The target was an RNA polymerase sigma-70 factor of the ECF subfamily, from Sphingobacterium. Its sequence: MPKLESLSDEELLLLVSNNQDGAFHMLYERYKAALLIYAIKRVGEDVGEDLVQDVFIRTWNNRYTIDYQNDFKAYLFTALRRRIIDYFAKETNVQGYLEDLKSYANEFAFEEADASIRTQSFSDSIFAVLHRYGPQYQAILKLRLQGYSNPEIAALLGLSEKTVRNQYSATLKIIRSNFSSFLLFLFF

The site spanned helices and loops in three main stretches of the target, N93 to F110, R144 to E152 and R165 to F188, along with F122 and I126. The binder was a helical miniprotein of 89 residues, which began as: MSKLNEKQKKIASKVKEIIRYVYEQNGGKYVPQSLKEAAFFFLLVALDPDPDPEQLDEAYEIAFKVLSENMGEELAKKYIEELKELVNS

Predicted structure:
Amino acid sequence: MPKLESLSDEELLLLVSNNQDGAFHMLYERYKAALLIYAIKRVGEDVGEDLVQDVFIRTWNNRYTIDYQNDFKAYLFTALRRRIIDYFAKETNVQGYLEDLKSYANEFAFEEADASIRTQSFSDSIFAVLHRYGPQYQAILKLRLQGYSNPEIAALLGLSEKTVRNQYSATLKIIRSNFSSFLLFLFF
Amino acid sequence: MSKLNEKQKKIASKVKEIIRYVYEQNGGKYVPQSLKEAAFFFLLVALDPDPDPEQLDEAYEIAFKVLSENMGEELAKKYIEELKELVNS
Repeated sequence: MPKLESLSDEELLLLVSNNQDGAFHMLYERYKAALLIYAIKRVGEDVGEDLVQDVFIRTWNNRYTIDYQNDFKAYLFTALRRRIIDYFAKETNVQGYLEDLKSYANEFAFEEADASIRTQSFSDSIFAVLHRYGPQYQAILKLRLQGYSNPEIAALLGLSEKTVRNQYSATLKIIRSNFSSFLLFLFF
Repeated sequence: MSKLNEKQKKIASKVKEIIRYVYEQNGGKYVPQSLKEAAFFFLLVALDPDPDPEQLDEAYEIAFKVLSENMGEELAKKYIEELKELVNS
């Protein structure tokens, strides 16, 4: 008589789609240690534990629609990388940095009729534009502004150095192409 | 509170000095939009902890063109050289 431990990921996932909590617990036990090691190396123990827990909660909640393409382990690591990228995209310790750039540029700003009504921060404007392109662009910019090198960012986000370099260059191009939006906030 | 280091502050302060010169040359009334755009792009590229040399060269070229239109090529070249010295220090 087969026990849950002997079932394949595919067999367990079928049971999970039928709301079998025990099968999901088996998948959790099978993969939690590998996911924790990966996360803790990148975001530390406390955040890493929270992100791994979030991955499994989301996996259970989406159990009827999961497309693992015959590799559930790869699905879990992809989901975890997305949580790590989202974590760094939400880090706010660089917003003061961008507002300092605004203040240095504003010394000789001219007033316009409606300038006193605007309250949105300059850094919020930059990240709002980048949001349309995804959290990975935001994460890379924030890490660069914190002083991380491209190899360090690649390690933190689970990307190749080439990917980080190309996406950072694209980030600067996106910001440059939206100059009028940023200049409104920079000088007003 | 500012997160800029001392080198970055010197670079930003030089950009402000250049913008102030143009503002005063315009009778203390305005700073051209093209200069604001050039200054913003230069600061974004140059204040990166590890600036990309090709992007930095592009930022210098844009800044030189805009500054030349506002102060003449001789003074523009002098300011660009001063910025390069600060970035490379």

All structures and outcomes here were computed, and none was confirmed by experiment.

Round 1 made F41M in the binder's second helix, D48Q in the following loop and E58Y in the third helix, and it scored below the starting design. Neither version could be placed reliably on the target, so contacts could not explain the difference, and the changes were dropped.

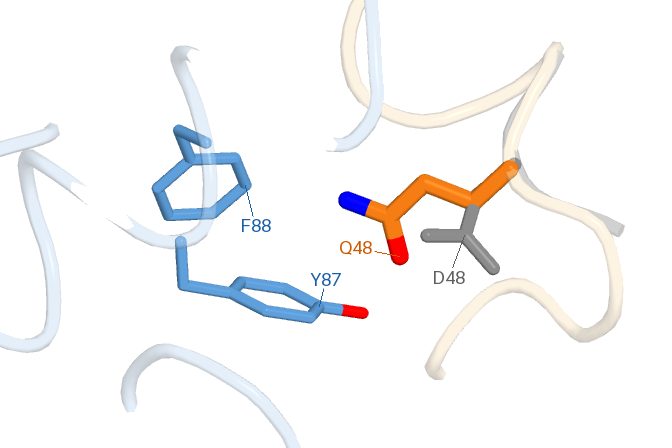
D48Q is shown near target Y87 and F88, with the old side chain gray, the new one orange and target residues blue. Dashes in these pictures mark polar contacts in a single prediction; a bond that most other predictions lack is treated as absent in the text.

Round 2 combined M1Q at the N-terminus, K16R in the first helix, and F40Y and F41V in the second. It underperformed the starting design in silico. One phenylalanine gained a hydroxyl and its neighbor lost its ring, but with no dependable binding geometry, the cause stayed unknown.

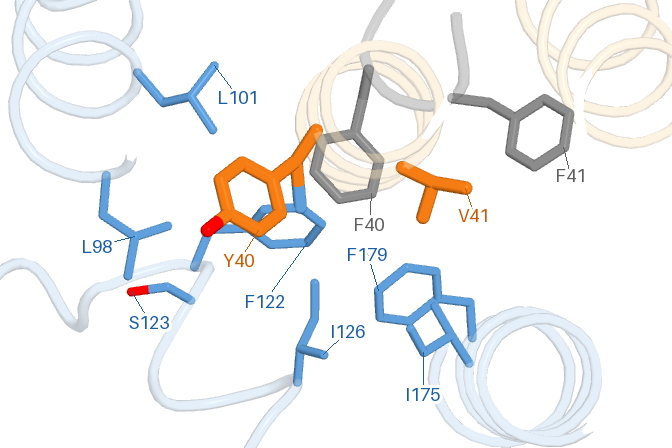
F40Y and F41V are shown with target L101, F122, I126 and F179.

Round 3 tried A12K and K16R in the first helix with L47F in the second, and scored about level with the starting design, which was kept. With the added positive charge and aromatic ring, the binder's position remained uncertain.

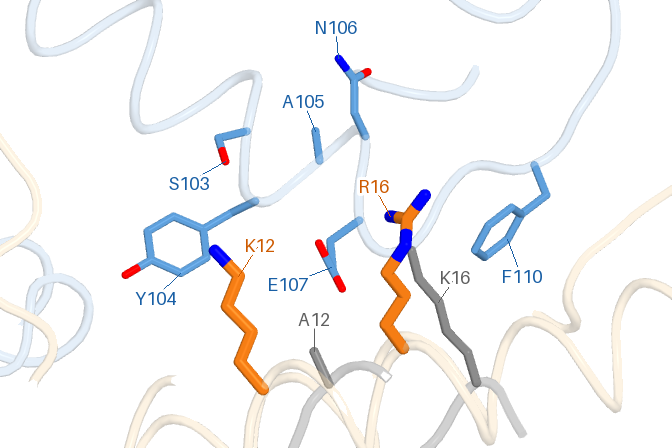
K16R and A12K are shown beside target Y104, E107 and F110.

Round 4 introduced A12P in the first helix, D48S and P49K in the loop after the second, and Q55N in the third. It outperformed the starting design in silico by a wide margin and became the best design so far.

The binder now had a defined position. Its S48 hydrogen-bonded to target R144, as did the backbone of K49, which also lay against target S149 and formed a salt bridge with target E152. Binder N55 hydrogen-bonded to target S169 and touched L172, while P12 rested on target Y104. A small hydroxyl and a positive charge plausibly suited the polar patch around target R144 and E152, and replacing proline at 49 freed a backbone NH. No single change could take the credit, and all four were carried forward.

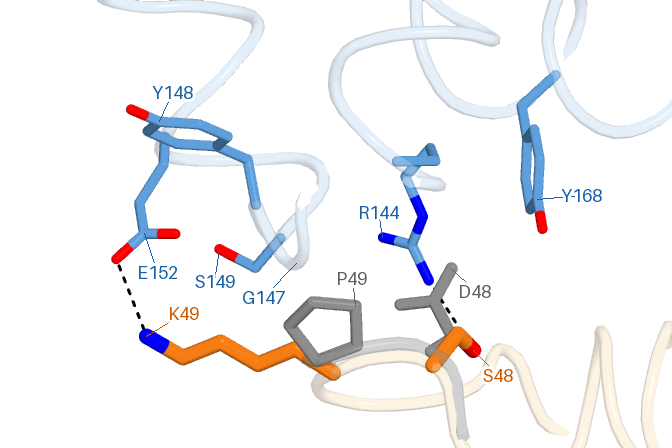
P49K and D48S are shown with target R144, S149 and E152.

In round 5, Y23H, K36N and D50L scored far below the best design so far. Binder Y23, in the first helix, had leaned on target F110, and K36, in the second, had made a salt bridge with target E112. D50, in the loop, had only grazed target R144 and S149. The variant lost its clear placement, perhaps through the smaller ring at 23 or the missing charge at 36.

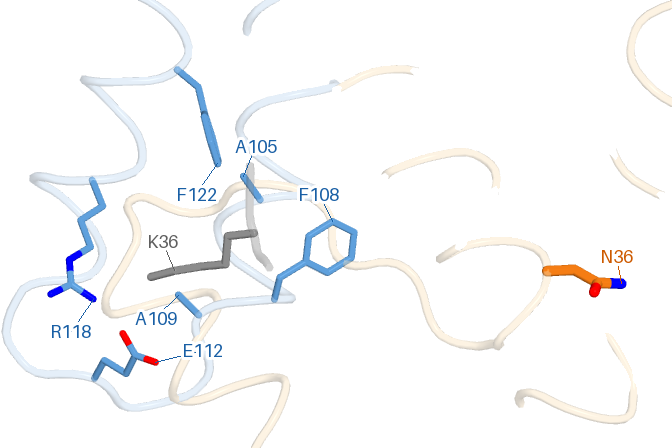
K36N is shown near target F108, E112 and R118.

Round 6 brought F40K, F41V and N55Y, and underperformed heavily in silico. Binder F40 had sat among target L101, F122, I126 and F179, F41 against target L172 and R176, and N55 in a hydrogen bond with target S169. No reliable complex remained. Burying lysine among nonpolar groups is costly, which made F40K a likely contributor, though valine also offered less surface and tyrosine was much bulkier than asparagine.

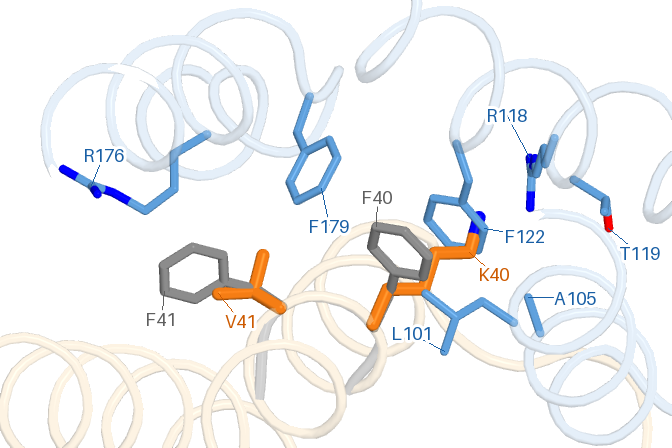
F40K and F41V are shown among target L101, F122, R176 and F179.

With Y23V, Q33H and I62K, round 7 scored far below the round 4 design. Each helix had a contact altered: binder Y23 with target F110, Q33 with target R118, and I62 with target R176. Losing an aromatic ring and charging a nonpolar position may both have hurt, but the variant's placement was too uncertain to tell.

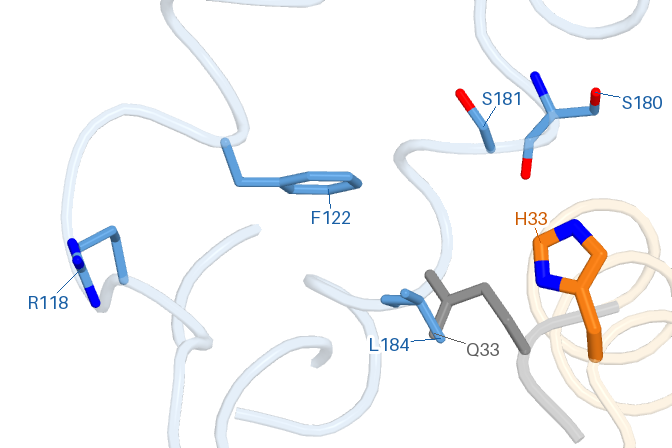
Q33H is shown with target R118, F122 and S180.

Round 8 made R20F, E37L, D50L and E69K, which together greatly underperformed the best design so far in silico. Binder R20 had touched target F110, while E37 had lain against target F179 and hydrogen-bonded to the backbone of S180. D50 had been marginal, and E69 had no lasting partner. Leucine could not supply that side-chain hydrogen bond, but without a credible new arrangement the blame could not be divided.

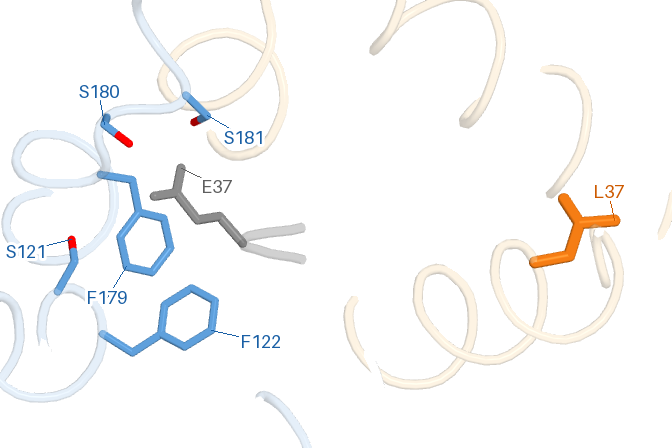
E37L is shown beside target F179, S180 and S181.

Round 9 joined D50G with E58K and V66A in the third helix, scored far below the best design so far, and left the binder without a settled position. Binder E58 had formed a salt bridge with target R176, so lysine probably turned attraction into repulsion. D50 and V66 had little or no hold on the target, although changing them could have affected the binder's own fold.

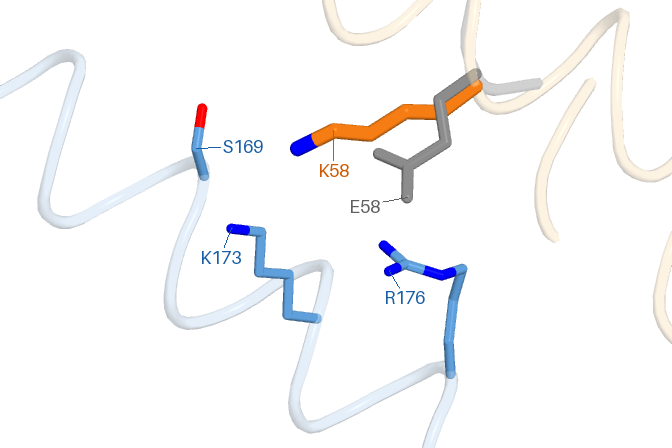
E58K is shown with target S169, K173 and R176.

Round 10 made S2R near the N-terminus, P12A in the first helix and N70L in the third. It outperformed the round 4 design in silico, and all three changes passed into the new best design so far.

Binder S2 had made no consistent contact, whereas R2 hydrogen-bonded to target Y97 and the backbone of L145, and lay along target Y97, Q146 and G147. Arginine's reach and multiple donors seemed to suit this spot. A12, the original residue restored, touched target Y104 as proline had, and alanine is generally better suited to a helix. Position 70 stayed out of the interface.

The binder also shifted. Its L4 and K16 gained contact with target Y104, and I19 with target A105, while target E112 lost both its hydrogen bond with the backbone of binder V31 and its salt bridge with K36. The gain could have come from the arginine, the helix or the shift.

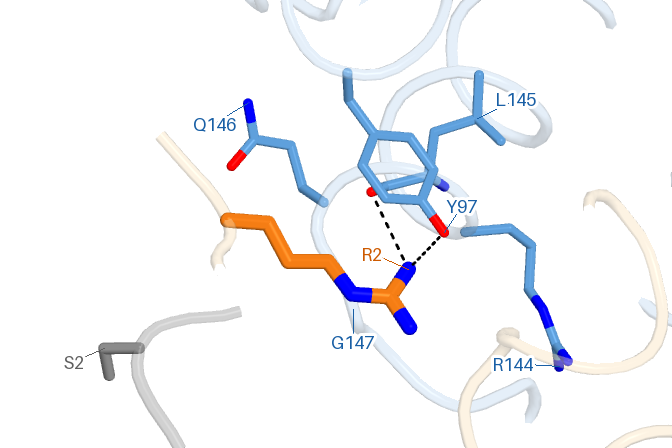
S2R is shown with target Y97, L145, Q146 and G147.

Round 11 applied K36L, F40V, D52Y and N55L to this new design and scored far below it. Binder K36, D52 and N55 had hydrogen-bonded to target N106, N150 and S169, respectively, and F40 had filled its hydrophobic pocket, now also lined by target K102 and F188. The variant had no trustworthy placement. The leucines could not replace those hydrogen bonds, and valine probably underfilled the pocket.

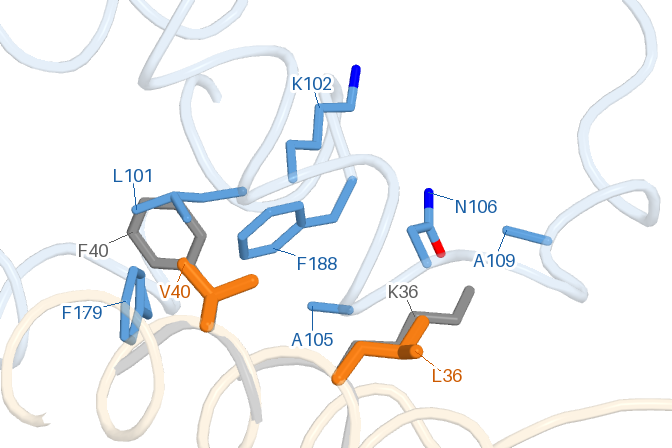
F40V and K36L are shown with target L101, N106, F179 and F188.

In round 12, K36L, F41E and D52H underperformed sharply in silico. Binder F41 had rested on target L172, R176 and F179, and D52, in the loop, had met target R165 as well as N150. No well-defined interface survived. Glutamate likely suited the nonpolar neighbors of position 41 poorly despite the nearby arginine, while K36L again removed the donor for target N106.

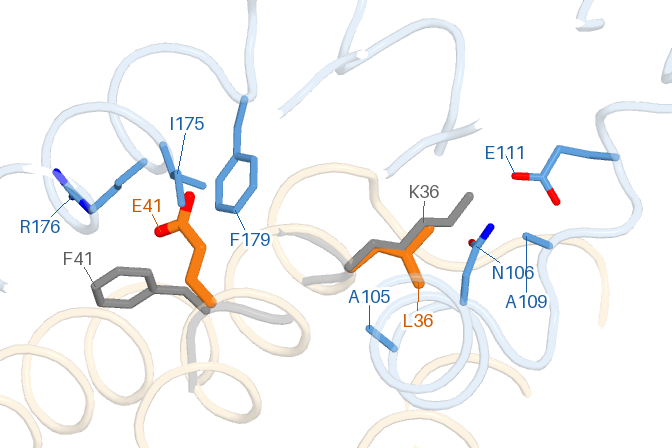
F41E and K36L are shown near target N106, R176 and F179.

Round 13 tested A12S, E37L, L43P and L44F, and scored far below the best design so far. Binder A12 and L43 had both touched target Y104, E37 had met target F179, and L44 had nestled among target L101, L145 and L172. Proline may have disrupted the second helix, and phenylalanine may have crowded a leucine-sized space, but the new complex was too uncertain to confirm either.

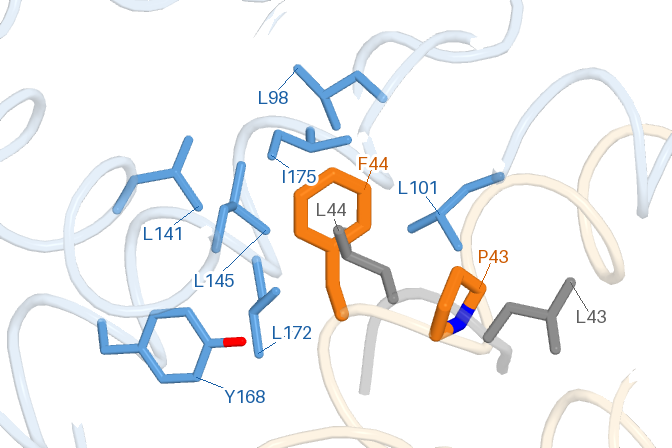
L44F and L43P are shown among target L101, L145 and L172.

Round 14, with R2G, I19V, F40D and L43F, also underperformed by a large margin in silico. Glycine removed the side chain that had reached target Y97 and L145. Binder I19 had contacted target A105 and F108, and L43 target Y104. The variant could not be positioned with confidence, and a carboxylate replacing the buried ring of F40 was one probable reason.

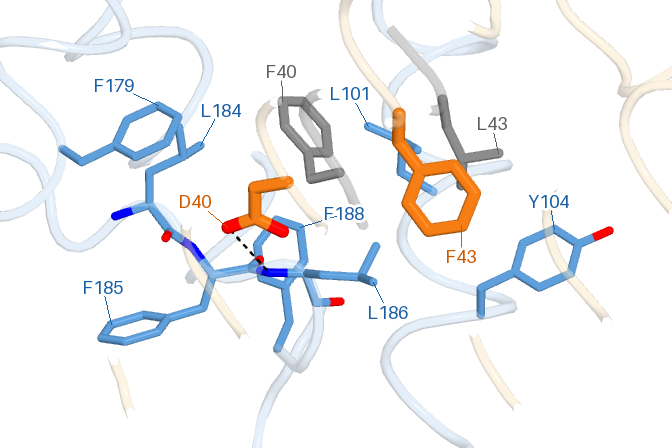
F40D and L43F are shown with target L101, Y104, F179 and F188.

Round 15 made F40W, F41L and D50N, and scored far below the round 10 design. Both phenylalanines had pressed against target F179 and its surroundings, while D50 had only brushed target R144 and S149. Although positions 40 and 41 stayed hydrophobic, the clear placement vanished, suggesting that shape mattered too.

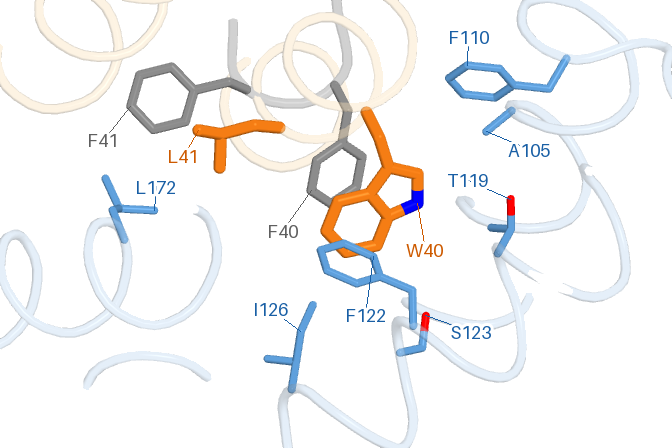
F40W and F41L are shown with target F110, F122, I126 and L172.

In round 16, V31E, E37D and D52K strongly underperformed the best design so far in silico. Binder V31, in a loop, had skimmed target F108, E37 had lain on target F179, and D52 had engaged target N150 and R165. No dependable contacts replaced these. Aspartate may have been too short at 37, and lysine at 52 may have been repelled by the arginine.

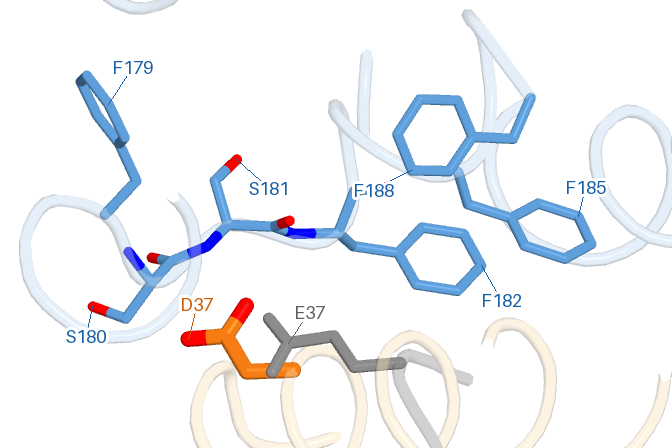
E37D is shown near target F179, S180 and F185.

Round 17 combined M1S, E37M, F40K and F41L, and scored far below the best design so far. Binder M1 had made only glancing contact with target N93, G96 and Q146, whereas the other three had all met target F179. The loss of a reliable placement therefore more likely arose in the second helix, where lysine again replaced a buried ring.

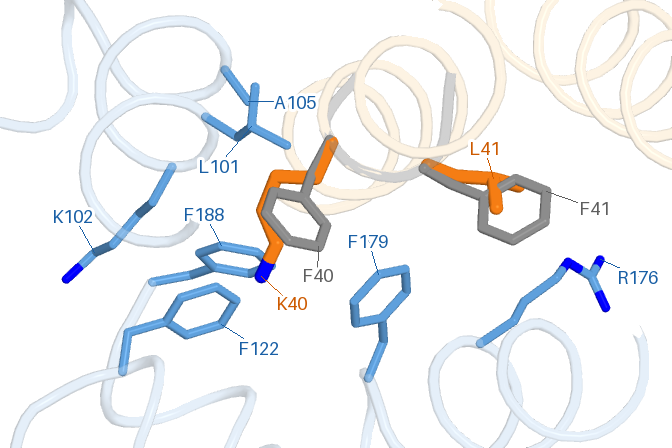
F40K and F41L are shown among target L101, F122, F179 and F188.

The best design overall came from round 10 and scored far above the start, with a confidently predicted interface. It carried S2R, D48S, P49K, Q55N and N70L, giving the sequence: MRKLNEKQKKIASKVKEIIRYVYEQNGGKYVPQSLKEAAFFFLLVALSKDPDPENLDEAYEIAFKVLSELMGEELAKKYIEELKELVNS

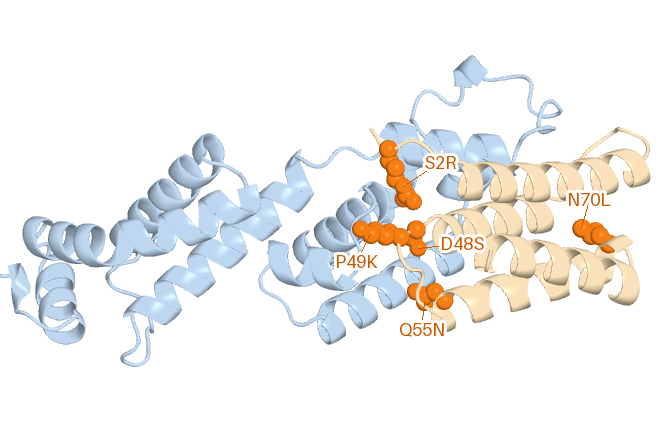
The final complex is shown with the target pale blue, the binder pale orange and side chains that differ from the start as orange spheres.

The predictions favored a hydrophobic center on the binder's second helix: phenylalanine at 40 among target L101, F122, I126 and F179, phenylalanine at 41 against target L172 and R176, and leucine at 44 by target L145. Alongside it, binder A12, I19, Y23 and L43 laid largely nonpolar surfaces along the target's stretch from Y104 to F110.

Around that center, they favored matched polar groups: a long donor at 2 for target Y97 and the L145 backbone, a small hydroxyl at 48 for target R144, a positive charge at 49 for target E152, aspartate at 52 for target N150 and R165, and a short amide at 55 for target S169.

They disfavored designs that charged or resized F40 or F41, put proline in the second helix, replaced K36, E37 or D52, or set lysine against target R165 or R176. Because every change came in a group, these preferences remained inferences about individual positions.